Engineer: One arginine stands out at this site on a bacterial corrinoid adenosyltransferase, reaching from a helix into the starting nanobody's CDR3 loop.

The target sequence is: MPISTKKGDKGYTGLLGGRRVPKYHLKPETYGTLDELNSFIGMARATSKDKKVRKILFHIQNHLFIIGSELALSGGERDLLKGEITQKEVGWLNRLSSDFEKLLELTPGFVIYGETQISSLLDVARAVTRRVERLVAKLRSQKMLSNLKILEYLNRLSDVLYLLARYEEKKAHVKPKHPSYSKV

The starting nanobody is: QVKLEESGGGLVQAGGSLRLSCAASERLYGISAMAWFRQAPGAEREFVAVIFWSSGSPYYADSVKGRFTISRDNAKVTVYLQMNNLKREDTAVYFCAVADNYSDLTGGGPYDYWGQGTQVTVSS

This is the structural model for those sequences.
């Protein structure tokens, strides 16, 4: 079996503006991972029985759609945008963080995830958010990111998802478990 | 990236007080917590206190509860450690650290940014 790399055989996808790029290109990888994130948040929303949490998650999903549109566009086609992430959206996440930090009375330490189904899904979404953040930071380093508020939003979002996971555990009357570094 | 500048260390007699400060440079969006650690000669670095940035809620190691107070100035992006009733066992280099996500918090996680440390020496 030949191990040749055929350029035309590699997965290619279109960007807005009609350009085709390999599917492993940084931009397709980034908004593919953003789509994965949105899907996990959707699973968490479908699973949560808390109306406030479900509303928060749906609002986040709308913001992720806006981010996806911003990331897909070439610079000269910004008129096609349906919106953009601004300080308003980042500020909303900051207010959520403050409110939930006060409510939860956090303690330091790693959390072993998995105490409830809903908090586990939120923790998966949190981890995927951090992966999206790294990919967007790489876009920035290559001067391919025009809206730096997207990076700020993703940084704040992973913390909000962490707090929502702990909130769902509190509502379920379970406490997080922590790793032991002593051998048994 | 974030640069941390610690100050306020020095020599103090047992029972005395010192106030440490640590200013973070211009990175306004990504602070989840700021913390103090310390390391005595020949010992491992140990957690002292953390402040959760959005709420200002503190948490302390048992060894310093009631004697140390962590606080912050949000506008200056600065964390403080007020150390009262100092004991000889508090002698150490004190390090400031920043976490830009909760999953990096103190108690066992890697912090993204660390200061160079400031010496605190408590004489009897």
């Amino acid at each position: 079996m030949p191990i040749s790399t055929k350029k035309g055989d590699k997965g290619y996808t279109g960007l807005l503006g009609g350009r085709r790029v390999p599917k492993y290109h940084l931009k397709p990888e980034t908004y593919g991972t953003l789509d994965e994130l949105n899907s996990f948040i959707g699973m968490a929303r479908a699973t949560s029985k808390d109306k406030k949490v479900r509303k928060i998650l749906f609002h986040i999903q709308n913001h992720l759609f806006i981010i996806g549109s911003e990331l897909a566009l070439s610079g000269g086609e910004r008129d096609l945008l349906k919106g953009e992430i601004t300080q308003k959206e980042v500020g909303w996440l900051n207010r959520l963080s403050s409110d939930f930090e006060k409510l939860l009375e956090l303690t330091p330490g790693f959390v072993i995830y998995g105490e409830t189904q809903i908090s586990s899904l939120l923790d998966v979404a949190r981890a995927v958010t951090r992966r999206v953040e790294r990919l967007v930071a790489k876009l920035r380093s290559q001067k391919m990111l025009s809206n730096l508020k997207i990076l700020e939003y993703l940084n704040r979002l992973s913390d909000v998802l962490y707090l929502l996971a702990r909130y769902e555990e509190k509502k379920a009357h379970v406490k997080p478990k922590h790793p032991s570094y002593s051998k048994v | 990236q974030v640069k941390l500048e610690e100050s306020g260390g020095g020599l103090v007699q047992a029972g005395g007080s010192l106030r440490l400060s640590c200013a973070a440079s211009e990175r306004l969006y990504g602070i989840s917590a700021m913390a103090w650690f310390r390391q005595a000669p020949g010992a491992e670095r140990e957690f002292v206190a953390v402040i959760f940035w959005s709420s200002g809620s503190p948490y302390y190691a048992d060894s310093v509860k009631g004697r140390f107070t962590i606080s912050r100035d949000n506008a200056k992006v600065t964390v403080y450690l007020q150390m009262n009733n100092l004991k000889r066992e508090d002698t150490a280099v004190y390090f400031c650290a920043v976490a830009d996500n909760y999953s990096d918090l103190t108690g066992g996680g890697p912090y993204d940014y660390w200061g160079q440390g400031t010496q605190v020496t408590v004489s009897s």

Analyst: That is target Arg130. All structures and binding effects here are computed, and none has been tested experimentally. Numbering is sequential along each chain, with no antibody scheme. Each round is compared with the best design so far.

Engineer: What does Y29R/Y59T/G107L do to the nanobody?

Analyst: Tyr29 in CDR1 rests on target Glu152 and Asn155, Tyr59 in CDR2 on target Thr107 and Pro108, and Gly107 in CDR3 grazes target Gly109. The combination is predicted to be severely damaging. No reliable pose emerges, possibly because aromatic packing is lost.

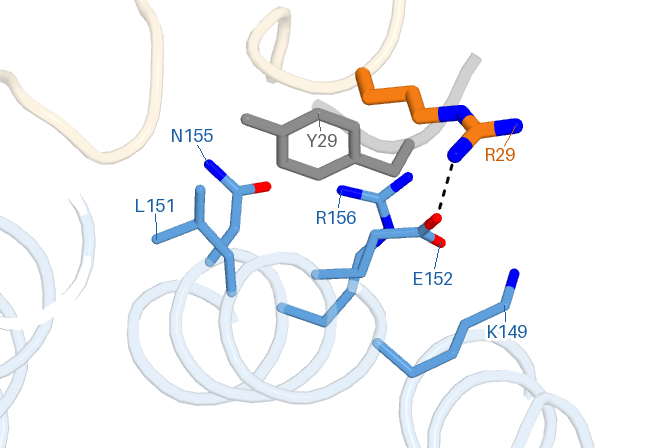
Y29R near target Glu152 and Asn155, with the old side chain gray, the new orange and target residues blue. The close-ups each come from a single predicted structure, whose polar contacts are dashed; only those that persist from model to model count as bonds in the text.

Engineer: And I31V/S55T/Y59F?

Analyst: Ile31 brushes target Arg156, Ser55 hydrogen-bonds to target Glu101, and Tyr59 covers the target's Thr107 and Pro108. This set is predicted to be damaging. Val31 and Phe59 keep their contacts, but Thr55 and neighboring Ser54 lose backbone hydrogen bonds, perhaps because branching disturbs the turn.

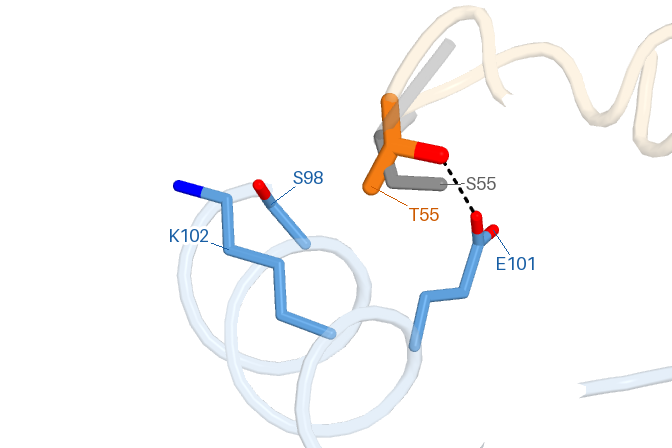
S55T beside target Ser98, Glu101 and Lys102.

Engineer: What about I31K alone?

Analyst: Ile31 only skims target Arg156. Lysine is predicted to be highly damaging, leaving no dependable pose. Repulsion from that arginine is a plausible cause.

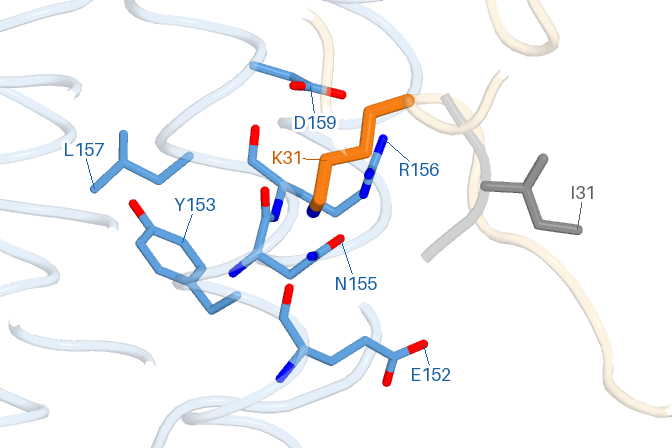
I31K overlaid on the earlier pose, near target Arg156 and Asp159.

Engineer: How does Y29F/N101I/G107N fare?

Analyst: Tyr29 lies against target Glu152 and Asn155, Asn101 in CDR3 hydrogen-bonds to target Arg130 and Ser158, and Gly107 hardly meets the target. Together they are predicted to be very damaging, with placement uncertain. Isoleucine cannot make asparagine's side-chain hydrogen bonds, which may contribute.

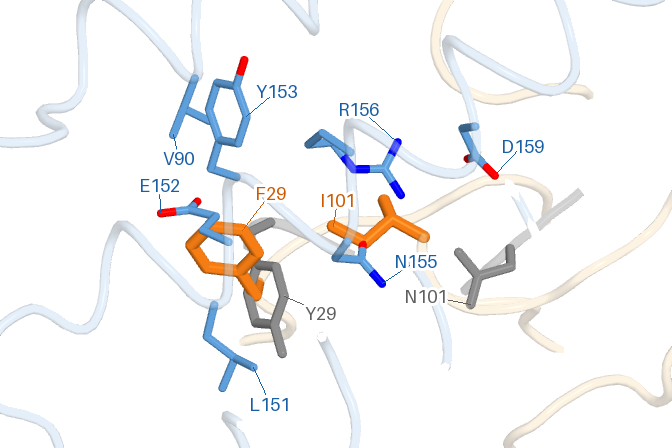
Y29F/N101I overlaid on the earlier pose, near target Glu152, Asn155 and Arg156.

Engineer: Next is F52R/N101D/G108P.

Analyst: Phe52 in CDR2 contacts target Leu106 and Thr107, Asn101 bonds to target Arg130 and Ser158, and Gly108 grazes target Phe110. The prediction is strongly damaging, without a trustworthy pose. Charge against leucine or a stiffened CDR3 could be responsible.

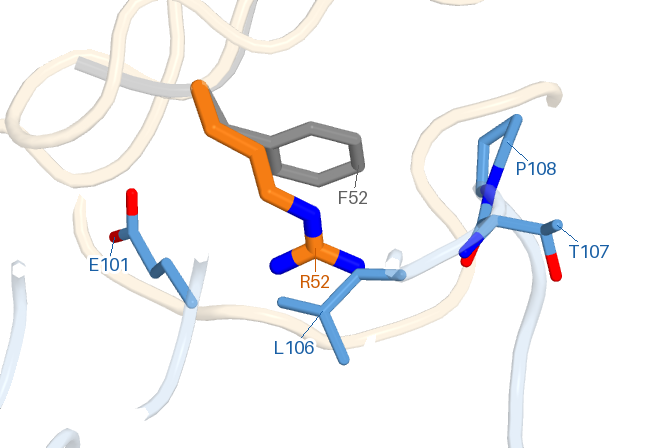
F52R overlaid on the earlier pose, near target Leu106 and Thr107.

Engineer: What happens with S32Q?

Analyst: Ser32 in CDR1 hydrogen-bonds to target Asp159. This single substitution is predicted to be severely damaging. The complex is no longer confidently modeled, suggesting that glutamine is too long for the space.

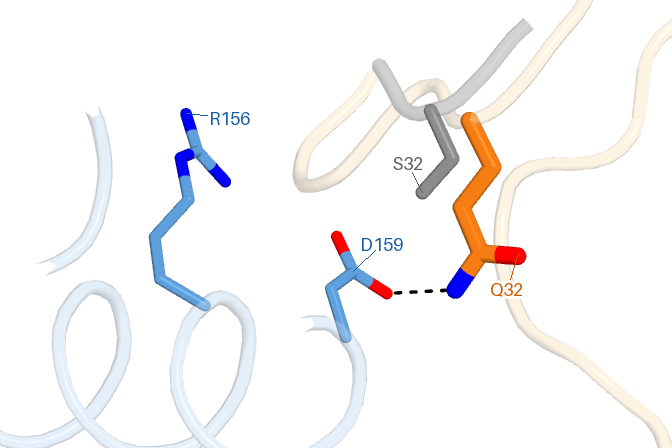
S32Q beside target Arg156 and Asp159.

Engineer: And S54R?

Analyst: Ser54 sits on target Ser97 and Ser98, its backbone bonding to target Ser98 and Glu101. Arginine is predicted to be tolerated, with essentially no change, so serine stays. It adds a hydrogen bond to target Asn94 and a salt bridge to target Asp159. Approaching the like-charged target Arg156, which loses its bond to binder Asp100, may cancel that gain.

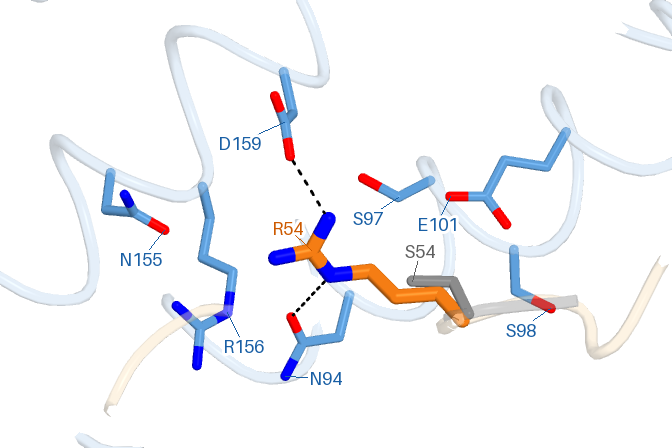
S54R among target Asn94, Arg156 and Asp159.

Engineer: What does Y102M do?

Analyst: Tyr102 in CDR3 hydrogen-bonds to target Glu101 and Asp159, and nestles against target Leu106, Tyr162 and Leu163. Methionine is predicted to be advantageous and joins the best design so far. It keeps the backbone bond to target Asp159 and packing on Asp159 and Tyr162. The reduced contacts don't explain the gain, though a flexible side chain may fit more easily.

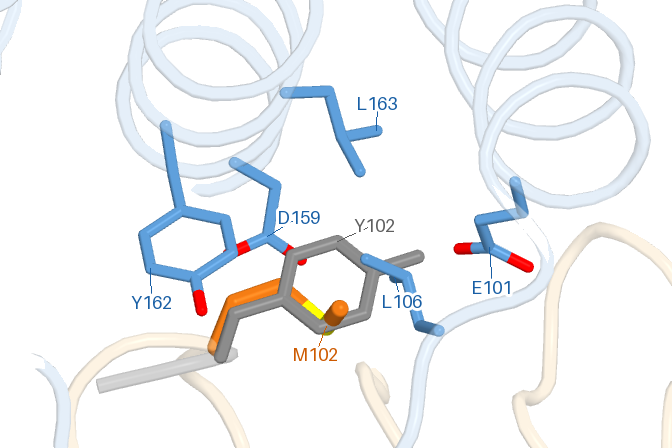
Y102M near target Glu101, Asp159 and Tyr162.

Engineer: From there, G30N/M102R/S103P?

Analyst: Gly30 skims target Asn155 and Arg156, Met102 lies on target Asp159 and Tyr162, and Ser103 hydrogen-bonds to target Arg130. These are predicted to be heavily damaging, and the pose becomes unreliable. Proline removes a hydroxyl, while arginine may bury a charge.

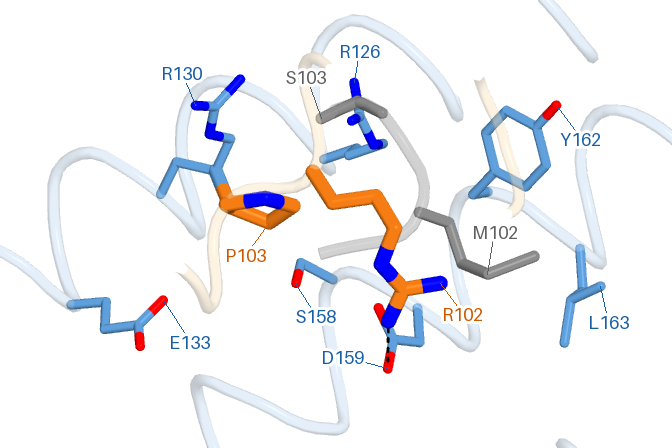
M102R/S103P near target Arg130, Asp159 and Tyr162.

Engineer: How about G30N/S32K/F52M?

Analyst: Gly30 makes only glancing contact, Ser32 now bonds to target Arg156 and Asp159, and Phe52 leans on target Leu106. No convincing pose survives, and the round is predicted to be very damaging. Lysine may be too long at 32, like glutamine, but it isn't isolated here.

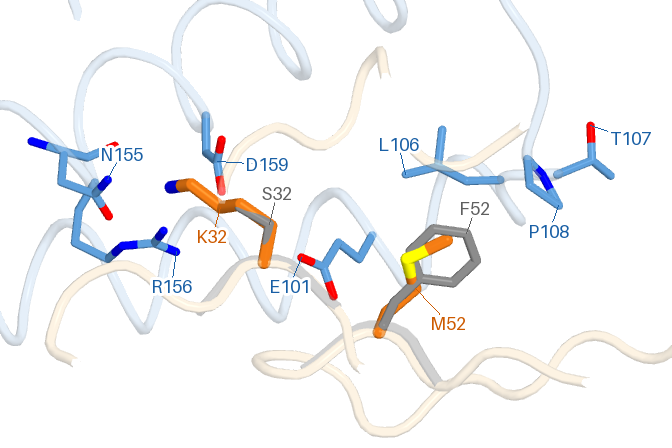
S32K/F52M overlaid on the earlier pose, near target Leu106, Arg156 and Asp159.

Engineer: And Y29S/M102R/T106D?

Analyst: Tyr29 now also hydrogen-bonds to target Glu133, Met102 meets target Asp159 and Tyr162, and Thr106 runs along target Gly109, Phe110 and Val111. A severely damaging effect is predicted, with no secure placement. Losing a ring and putting charges against nonpolar surfaces could each matter.

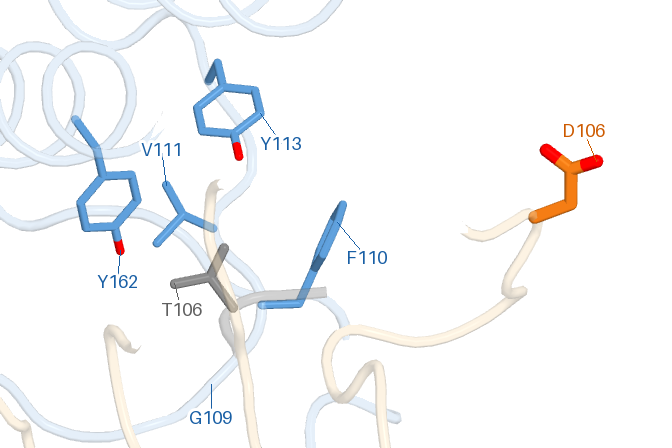
T106D overlaid on the earlier pose, near target Phe110 and Val111.

Engineer: What about G30D?

Analyst: Gly30 just reaches target Asn155 and Arg156. Aspartate is predicted to be damaging. It packs against target Asn155 but nears target Glu133, suggesting charge repulsion, and binder Thr106 loses contact with target Phe110.

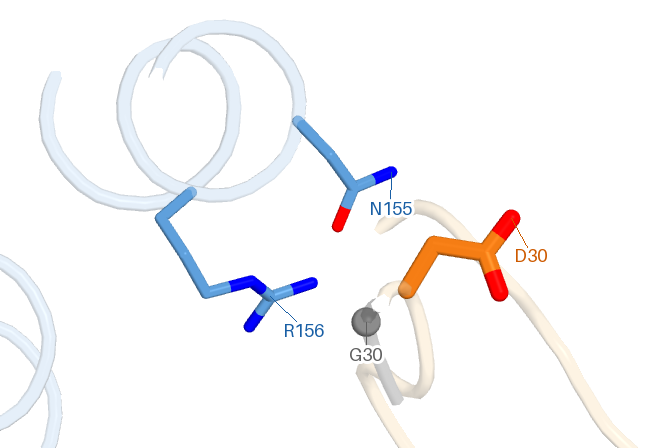
G30D beside target Asn155 and Arg156.

Engineer: What comes of S57R/D100S/S103D?

Analyst: Ser57 in CDR2 grazes target Lys102, Asp100 bonds through its backbone to target Asn155, and Ser103 contacts target Arg126 and Arg130. The set is predicted to be advantageous and is carried forward. Arg57 forms a salt bridge with target Glu101 and bonds to target Leu106's backbone. Ser100 keeps the backbone bond, and Asp103 pairs with both target arginines. Complementary charge probably helps, though credit cannot be divided.

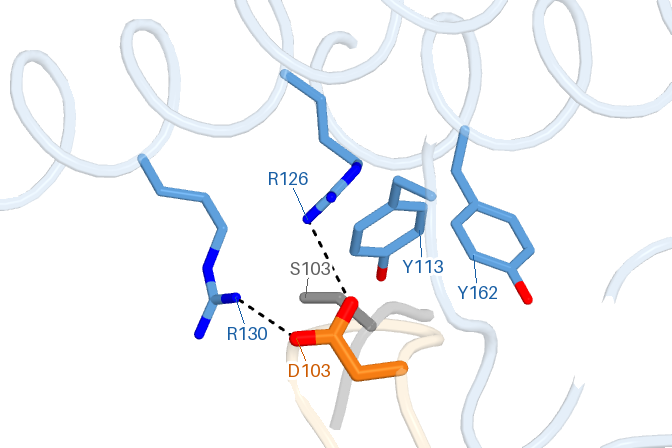
S103D near target Arg126 and Arg130.

Engineer: Then D103S/D104E/G107R?

Analyst: Asp103 pairs with target Arg126 and Arg130, Asp104 lies against target Gly109 and Phe110, and Gly107 has no steady partner. This is predicted to be advantageous, becoming the best design so far. Ser103 hydrogen-bonds to target Arg130, Glu104 takes over the salt bridge, and Arg107 rests on target Pro108. Binder Leu105 gains a backbone bond to target Gly109. Together they may seat CDR3 better.

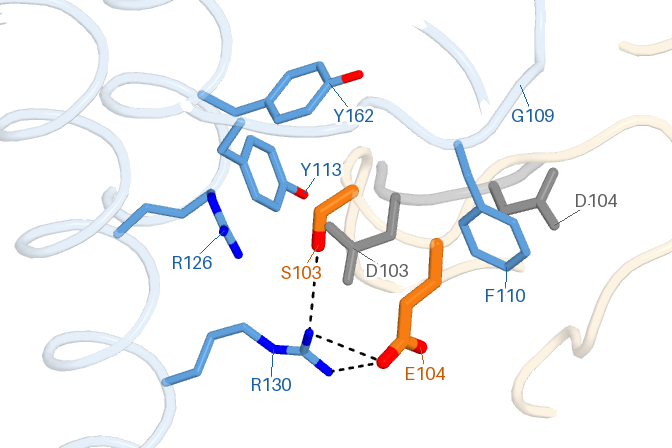
D103S/D104E near target Phe110, Arg126 and Arg130.

Engineer: How does F52H/S54P/T106G compare?

Analyst: Phe52 now touches target Glu101, Ser54 target Ser97 and Ser98, and Thr106 target Gly109 and Phe110. The result is predicted to be strongly damaging, with no credible pose. Proline may distort CDR2, and glycine removes a packing side chain.

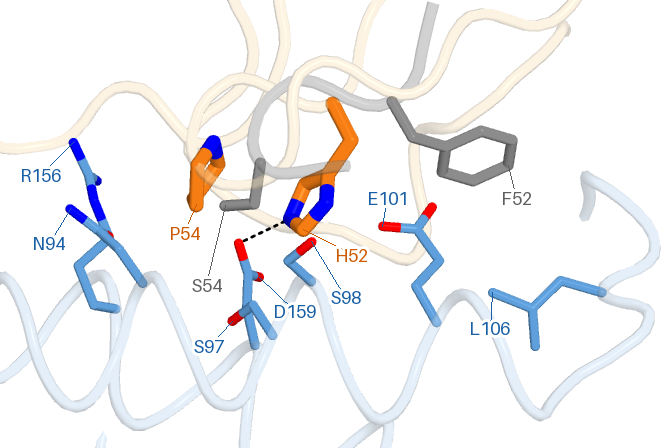
S54P/F52H near target Ser97, Ser98 and Glu101.

Engineer: And I31M/L105S/G108R?

Analyst: The backbones of Ile31 and Leu105 bond to target Arg156 and Gly109 respectively, while Gly108 brushes target Lys183. These substitutions are predicted to be highly damaging, leaving the pose unresolved. The old contacts don't identify a cause, though loop shape may suffer.

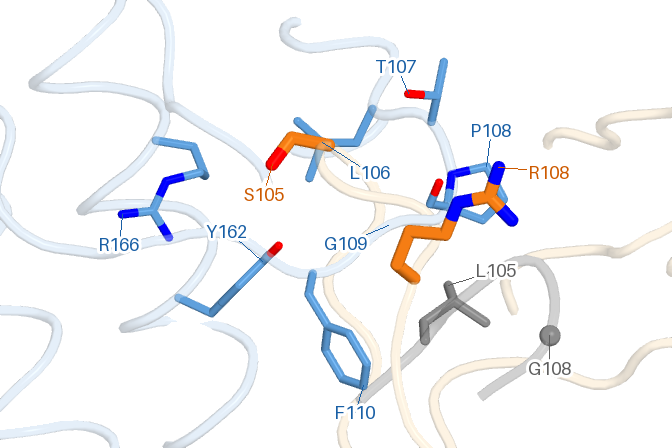
G108R/L105S overlaid on the earlier pose, near target Gly109 and Phe110.

Engineer: What about N101D/M102H/T106I?

Analyst: Asn101 bonds to target Arg130 and Ser158, Met102 contacts target Asp159, Tyr162 and Leu163, and Thr106 lines target Gly109 and Phe110. The prediction is severely damaging, and no firm pose forms. Aspartate might complement the arginine, but it loses asparagine's hydrogen-bond donor, one possible cause among several.

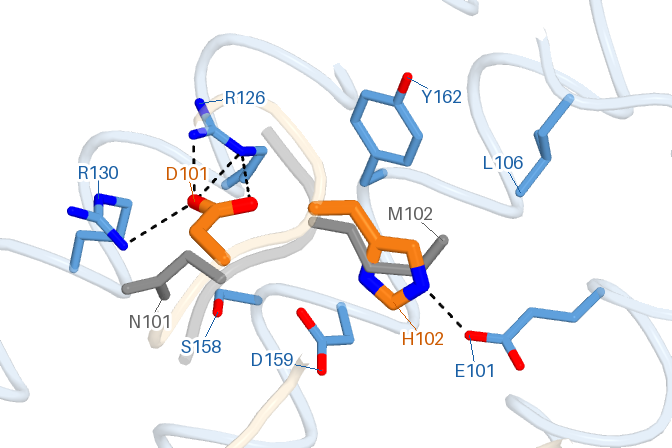
M102H/N101D near target Arg130, Ser158 and Tyr162.

Engineer: What does I31L/S32T/E104Y do?

Analyst: Ile31 bonds to target Arg156, Ser32 to target Arg156 and Asp159, and Glu104 pairs with target Arg130. The combination is predicted to be very damaging. Leu31 and Thr32 keep their bonds, but Tyr104 shifts to target Phe110, abandoning the salt bridge. Binder Arg57 and Asn101 also lose links to target Glu101 and Ser158, respectively. Those polar losses likely outweigh the contacts gained.

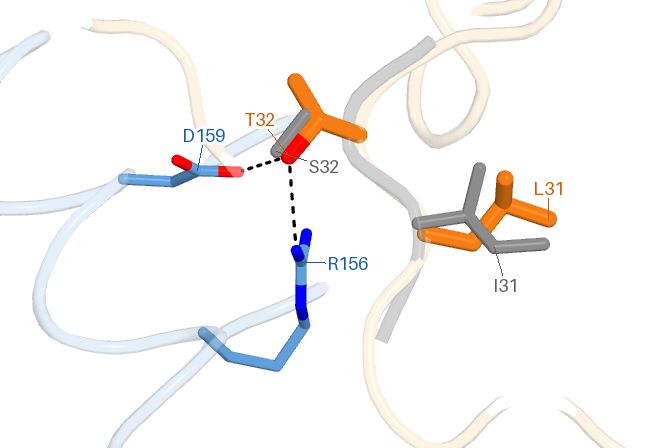
S32T/I31L beside target Arg156 and Asp159.

Engineer: Which design is best overall?

Analyst: The one carrying S57R/D100S/Y102M/D104E/G107R, with serine restored at 103. It is predicted to be far better than the start, with a confidently modeled interface.

Its sequence is: QVKLEESGGGLVQAGGSLRLSCAASERLYGISAMAWFRQAPGAEREFVAVIFWSSGRPYYADSVKGRFTISRDNAKVTVYLQMNNLKREDTAVYFCAVASNMSELTRGGPYDYWGQGTQVTVSS

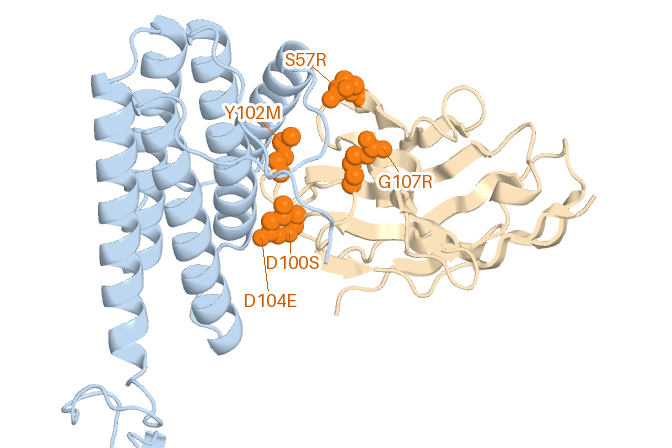
The final complex, with the target pale blue, the binder pale orange and side chains differing from the start as orange spheres.

Engineer: So what does this target want?

Analyst: The predictions favor a CDR3 that surrounds target Arg130 with polar partners: Asn101, Ser103 and acidic Glu104. Beside them, flexible, nonpolar Met102 suits target Tyr162 and Leu163, while Leu105, Thr106 and Arg107 follow the target loop from Pro108 to Phe110. In CDR2, they favor Ser55 and positive Arg57 facing target Glu101, with aromatic Phe52 and Tyr59 retained. In CDR1, they favor Tyr29 against target Glu152 and Asn155, and a small hydroxyl at 32 for target Arg156 and Asp159.

The clearest things to avoid, each predicted from a lone substitution, are aspartate at binder position 30, lysine at 31 and glutamine at 32. Combined substitutions warn less specifically against prolines in these loops, removing aromatic packing and giving up the polar contacts with target Arg130.